# Minibinder mutations against a Sphingomonas DUF3108 protein

An aromatic phenylalanine on a beta strand marks the site on this target, a DUF3108 domain-containing protein from Sphingomonas.

Target: MIRVPMIAFCCAVTLTAPAQSAPQTTQNQASSTAVLPSYATVAGQVLGAPLILDARIRSAVKIKGAEAANVAPGRVRFYIEADVTALIRGSNAVSTRIGYVADVPLNERGRDPKLKKQRVLLFARAVPNRPDQLQLTGLDSQRAFTPELDALVRGIAREVVANDAPPAVTGVGNAFHVPGSLPGEGETQVFLQTANGAPVSLQILRRPGEQPRWSVSLGDIVDESAGPPQTNTLLWYRLACGLPRTLPAESIESGDPAHAAIAREDYRIVLRALGPCA

Starting binder: MDIDESLDELFRILRRILGDDDDRQFRRFAKFFIKLYKKWRSKKHLSHRELIKMIIVLQYLRWYFKNHYRGDPRHVALIASLIRQFERMLRSQ

That residue, F191, shared the site with the target's F176, V178 and several loops. The 93-residue binder faced them mainly with helices 2 and 3. All structures and effects came from comparing computed models, not from measurement. Each trial mutated the best binder so far, called the parent.

## L to F at position 90

L90, in helix 4, rested against target G180. The mutation was predicted to be harmful. F90 still met G180, but binder H48 lost its hydrogen bond to target E185, so the ring may have crowded this loop.

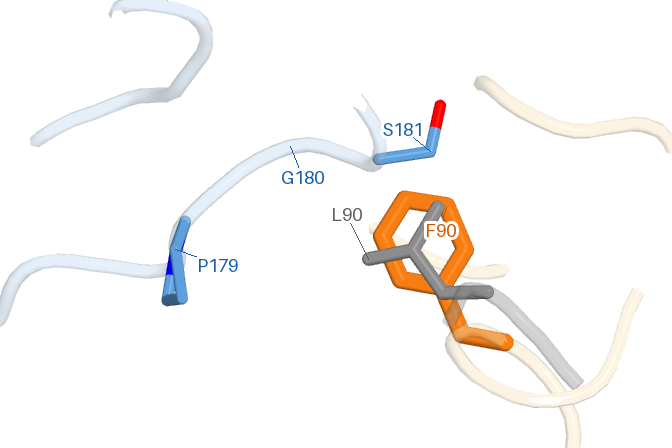
L to F at position 90 near target P179, G180 and S181, with the old side chain gray, the new orange and the target blue. These views use one predicted model apiece and draw its polar contacts as dashes; some don't hold up in repeat predictions, and the text doesn't count them.

## I to H at position 55

I55, in helix 3, lay against target V178. Histidine was predicted to be harmful. It kept that contact, but a polar ring probably suited valine less well.

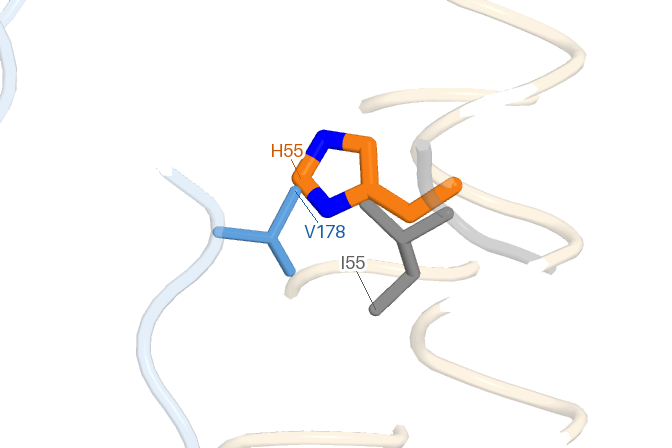
I to H at position 55 beside target V178.

## Q to D at position 59 and Y to W at position 60

In helix 3, Q59 touched target F176 and Y60 touched F191. The pair was predicted to be very harmful, leaving no reliable placement for the binder. A charge beside an aromatic ring, a bulkier side chain or both could have been responsible.

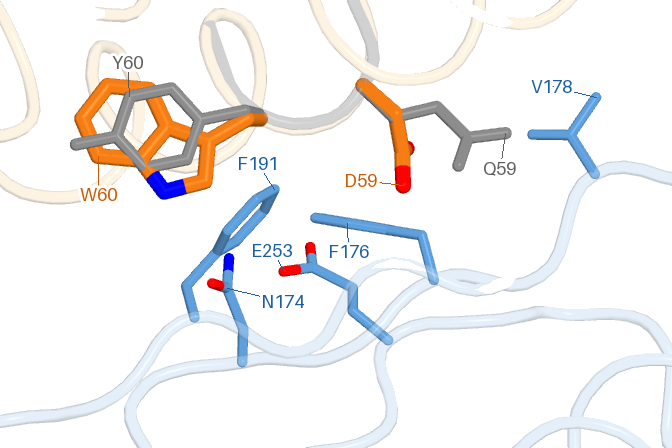
Q to D at position 59 and Y to W at position 60, overlaid on the parent's pose near target F176 and F191.

## R to F at position 24

R24, in helix 2, contacted target A198 and P199. The prediction for phenylalanine was harmful. F24 also reached G197, but elsewhere binder R28 lost its hydrogen bond to target G219 and binder W63 left N174, perhaps reflecting a shifted pose.

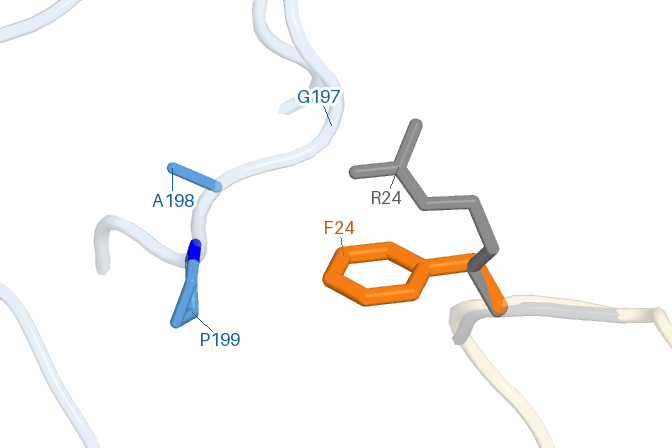
R to F at position 24 near target G197, A198 and P199, with the parent overlaid on the new pose.

## I to G at position 56 and Y to F at position 60

I56 spanned target V178, E187 and Q189, while Y60 met F191. Together the mutations were predicted to be very harmful, and the binding pose became uncertain. Glycine removes packing and destabilizes helices, but the lost tyrosine hydroxyl could also have mattered.

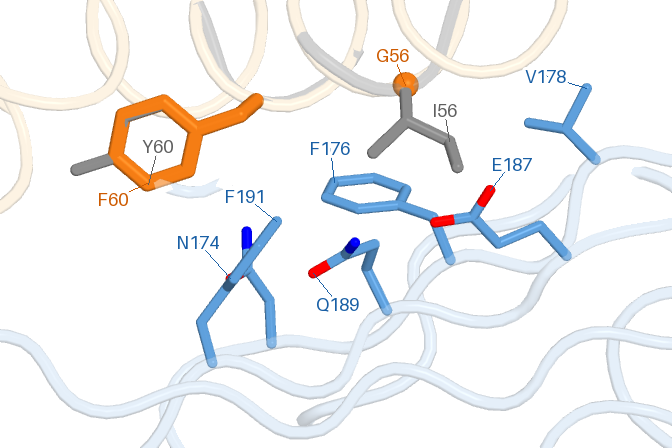
I to G at position 56 and Y to F at position 60, overlaid on the parent's pose near target V178, Q189 and F191.

## L to I at position 90

L90 sat against target G180. Isoleucine was predicted to be harmless, with no gain, and was not kept. It touched G180 and S181, apparently fitting because it matched leucine's size.

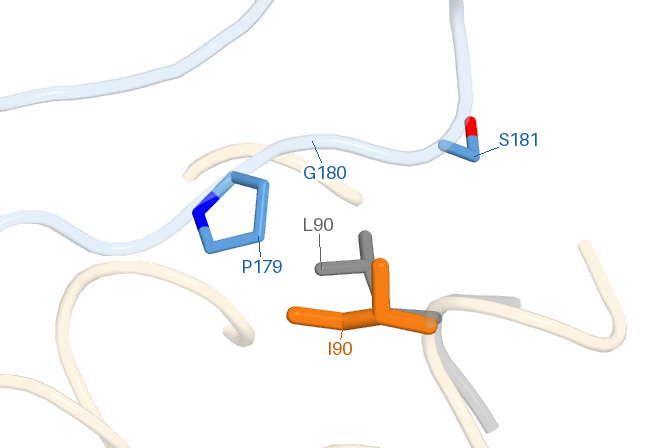
L to I at position 90 near target G180 and S181.

## I to V at position 55

I55 contacted target V178. Shortening it was predicted to be neutral, so the parent stayed. V55 preserved the contact, suggesting that a small branched side chain sufficed.

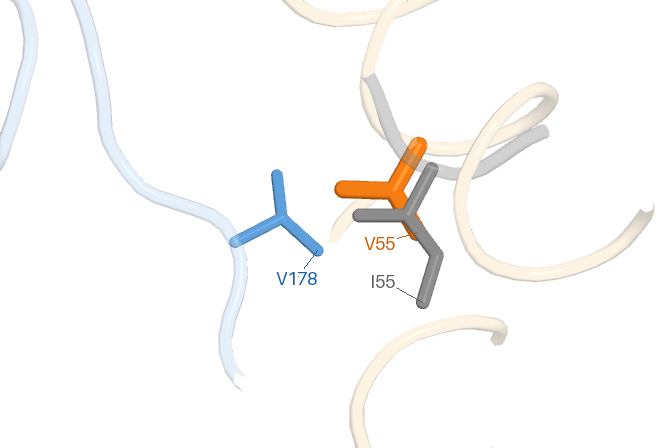
I to V at position 55 beside target V178.

## I to K at position 55

Lysine replaced the same isoleucine opposite target V178. This was predicted to be harmful. K55 still touched V178, and binder K35 gained a salt bridge to target D220, but a long, charged chain probably matched valine poorly.

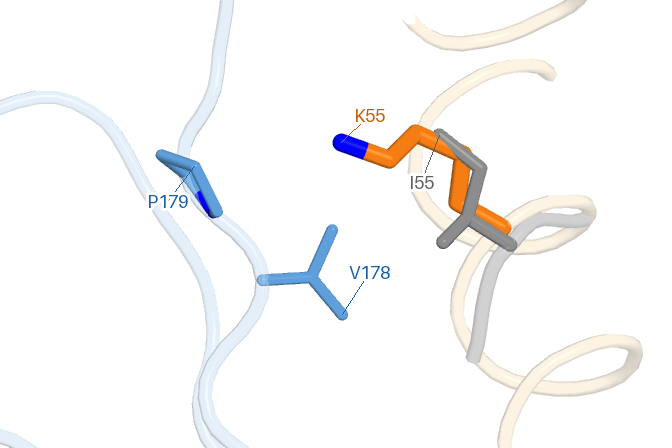
I to K at position 55 near target V178 and P179.

## R to F at position 28

R28, in helix 2, touched target P199 and hydrogen-bonded to S201 and the G219 backbone. The mutation was predicted to be helpful, and this variant became the parent. F28 lay against P199, G219 and D220, while binder I56 gained contact with target F191. A flat ring over proline and glycine probably outweighed the lost hydrogen bonds.

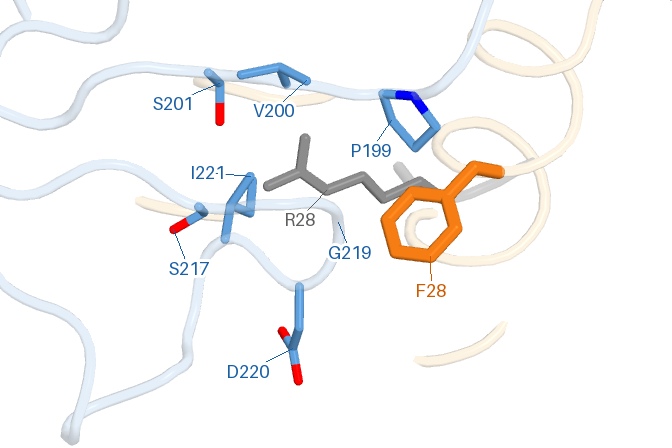
R to F at position 28 near target P199, S201, G219 and D220.

## F to K at position 32 and H to T at position 48

F32, in helix 2, covered target I221 and V222. H48, in helix 3, met G180, S181 and E185. The combination was predicted to be harmful. Neither replacement held a stable target contact, so either loss could have contributed.

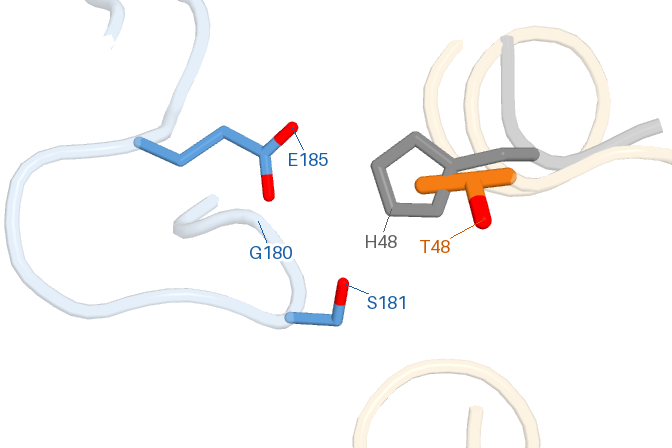
H to T at position 48 near target G180, S181 and E185.

## I to F at position 55 and Q to M at position 93

I55 met target V178, and the terminal Q93 grazed S181. A harmful effect was predicted. M93 remained peripheral, while F55 added contact with F176 and binder I52 lost target V178 and E187. The ring may have displaced its neighbor, though it was not tested alone.

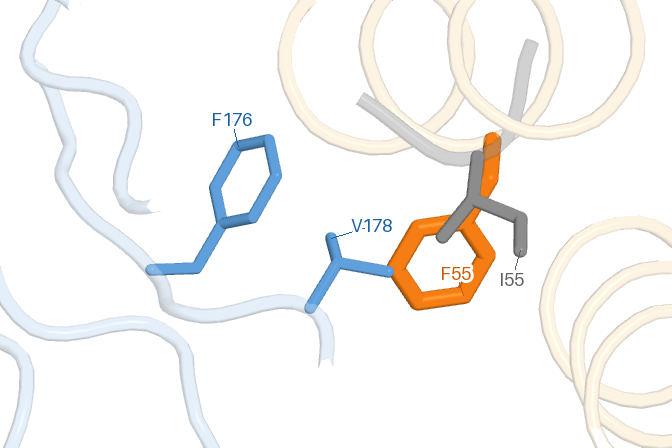
I to F at position 55 near target F176 and V178.

## I to T at position 3 and F to V at position 29

I3, in helix 1, had no persistent target contact. F29, in helix 2, touched target F191, P199 and I221. The pair was predicted to be helpful and was carried forward. T3 stayed off the interface and V29 retained only F191, while binder F28 gained target I221 and binder Y60 gained F176. Valine may have let neighboring rings settle, but neither mutation was isolated.

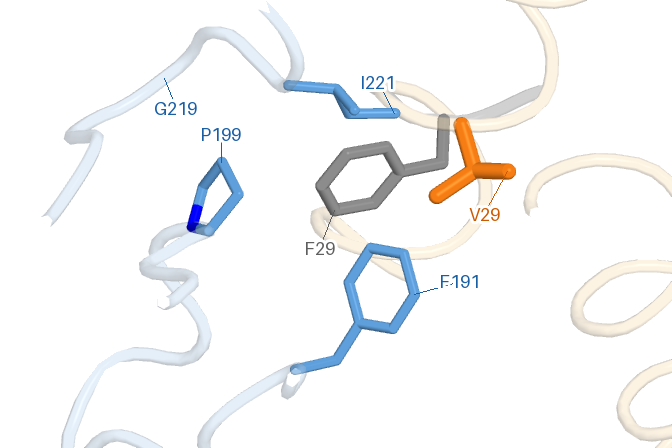
F to V at position 29 near target F191, P199 and I221.

## L to I at position 90 in the new parent

L90 now only brushed target V178 through S181. Isoleucine was again predicted to be harmless and was not retained. It lay closer against G180 and S181, which apparently added little at this edge.

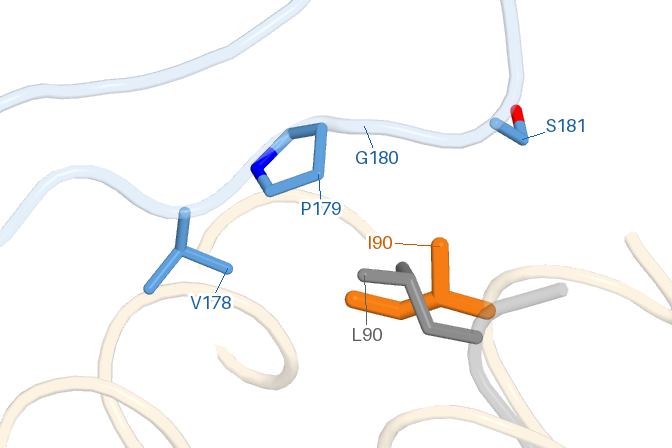
L to I at position 90 near target V178, P179, G180 and S181.

## Q to M at position 25 and F to K at position 32

Q25, in helix 2, touched target F191 and P199, and F32 touched I221 and V222. The predicted net effect was neutral, leaving the parent unchanged. M25 kept both contacts, whereas K32 held none. Either F32 was dispensable, pointing to H48 in the earlier paired loss, or methionine compensated.

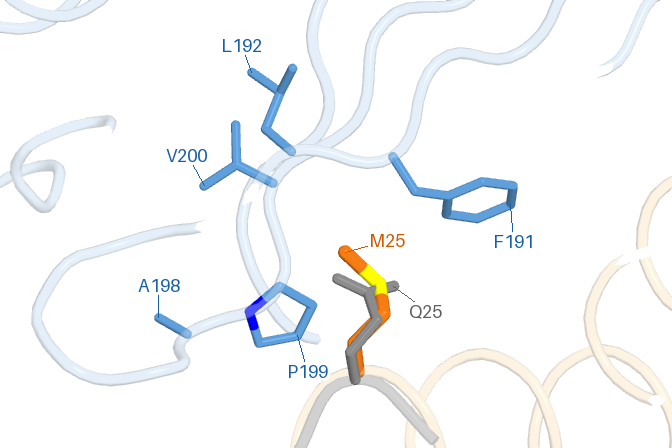
Q to M at position 25 near target F191 and P199.

## D to T at position 22 and K to R at position 53

D22, in a loop, made no lasting target contact. K53, in helix 3, touched target I221 and V222, formed a salt bridge with E187, and hydrogen-bonded to Q189 and the I221 backbone. The pair was predicted to be harmless but was not adopted. T22 stayed clear of the target. R53 bridged E187 and E224, possibly offsetting the lost hydrogen bonds and packing.

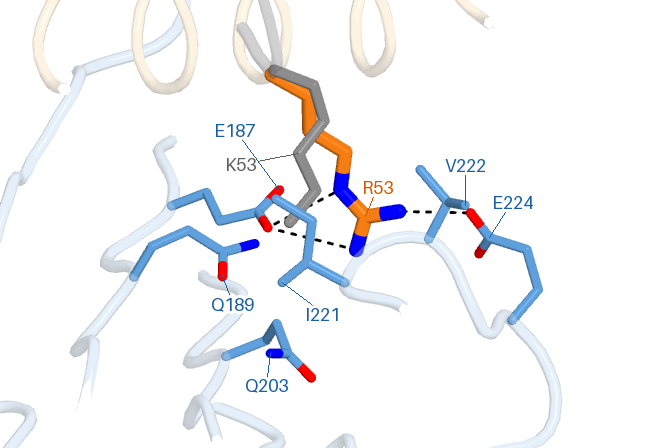
K to R at position 53 near target E187, Q189, I221 and E224.

## The best design

The best binder carried I to T at position 3, R to F at position 28 and F to V at position 29. It was predicted to be far better than the start, with a confidently modelled interface.

Final binder: MDTDESLDELFRILRRILGDDDDRQFRFVAKFFIKLYKKWRSKKHLSHRELIKMIIVLQYLRWYFKNHYRGDPRHVALIASLIRQFERMLRSQ

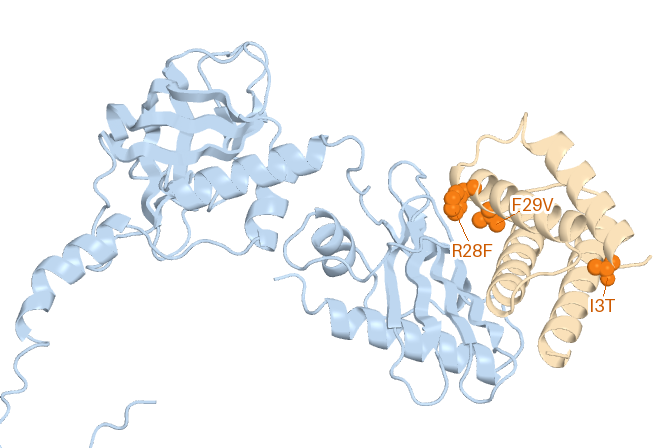
The final complex, with the target pale blue, the binder pale orange and the mutated side chains as orange spheres.

## What the target wants

On helix 2, the predictions favored an aromatic ring at position 28 over target P199 and the G219 to I221 loop. A smaller hydrophobic residue at 29 suited F191, at least alongside T3. Arginine was preferred to phenylalanine at 24, while the need for F32 remained unresolved.

On helix 3, they favored isoleucine or valine at 55 against target V178, and accepted lysine or arginine at 53 near E187. They also supported keeping H48 by target E185, and I56, Q59 and Y60 across the strands bearing F176 and F191, although these were changed only in pairs.

The predictions argued against rings or lysine at 55, and against phenylalanine at 90, where leucine or isoleucine sufficed. The combinations most to avoid were D59 with W60 and G56 with F60.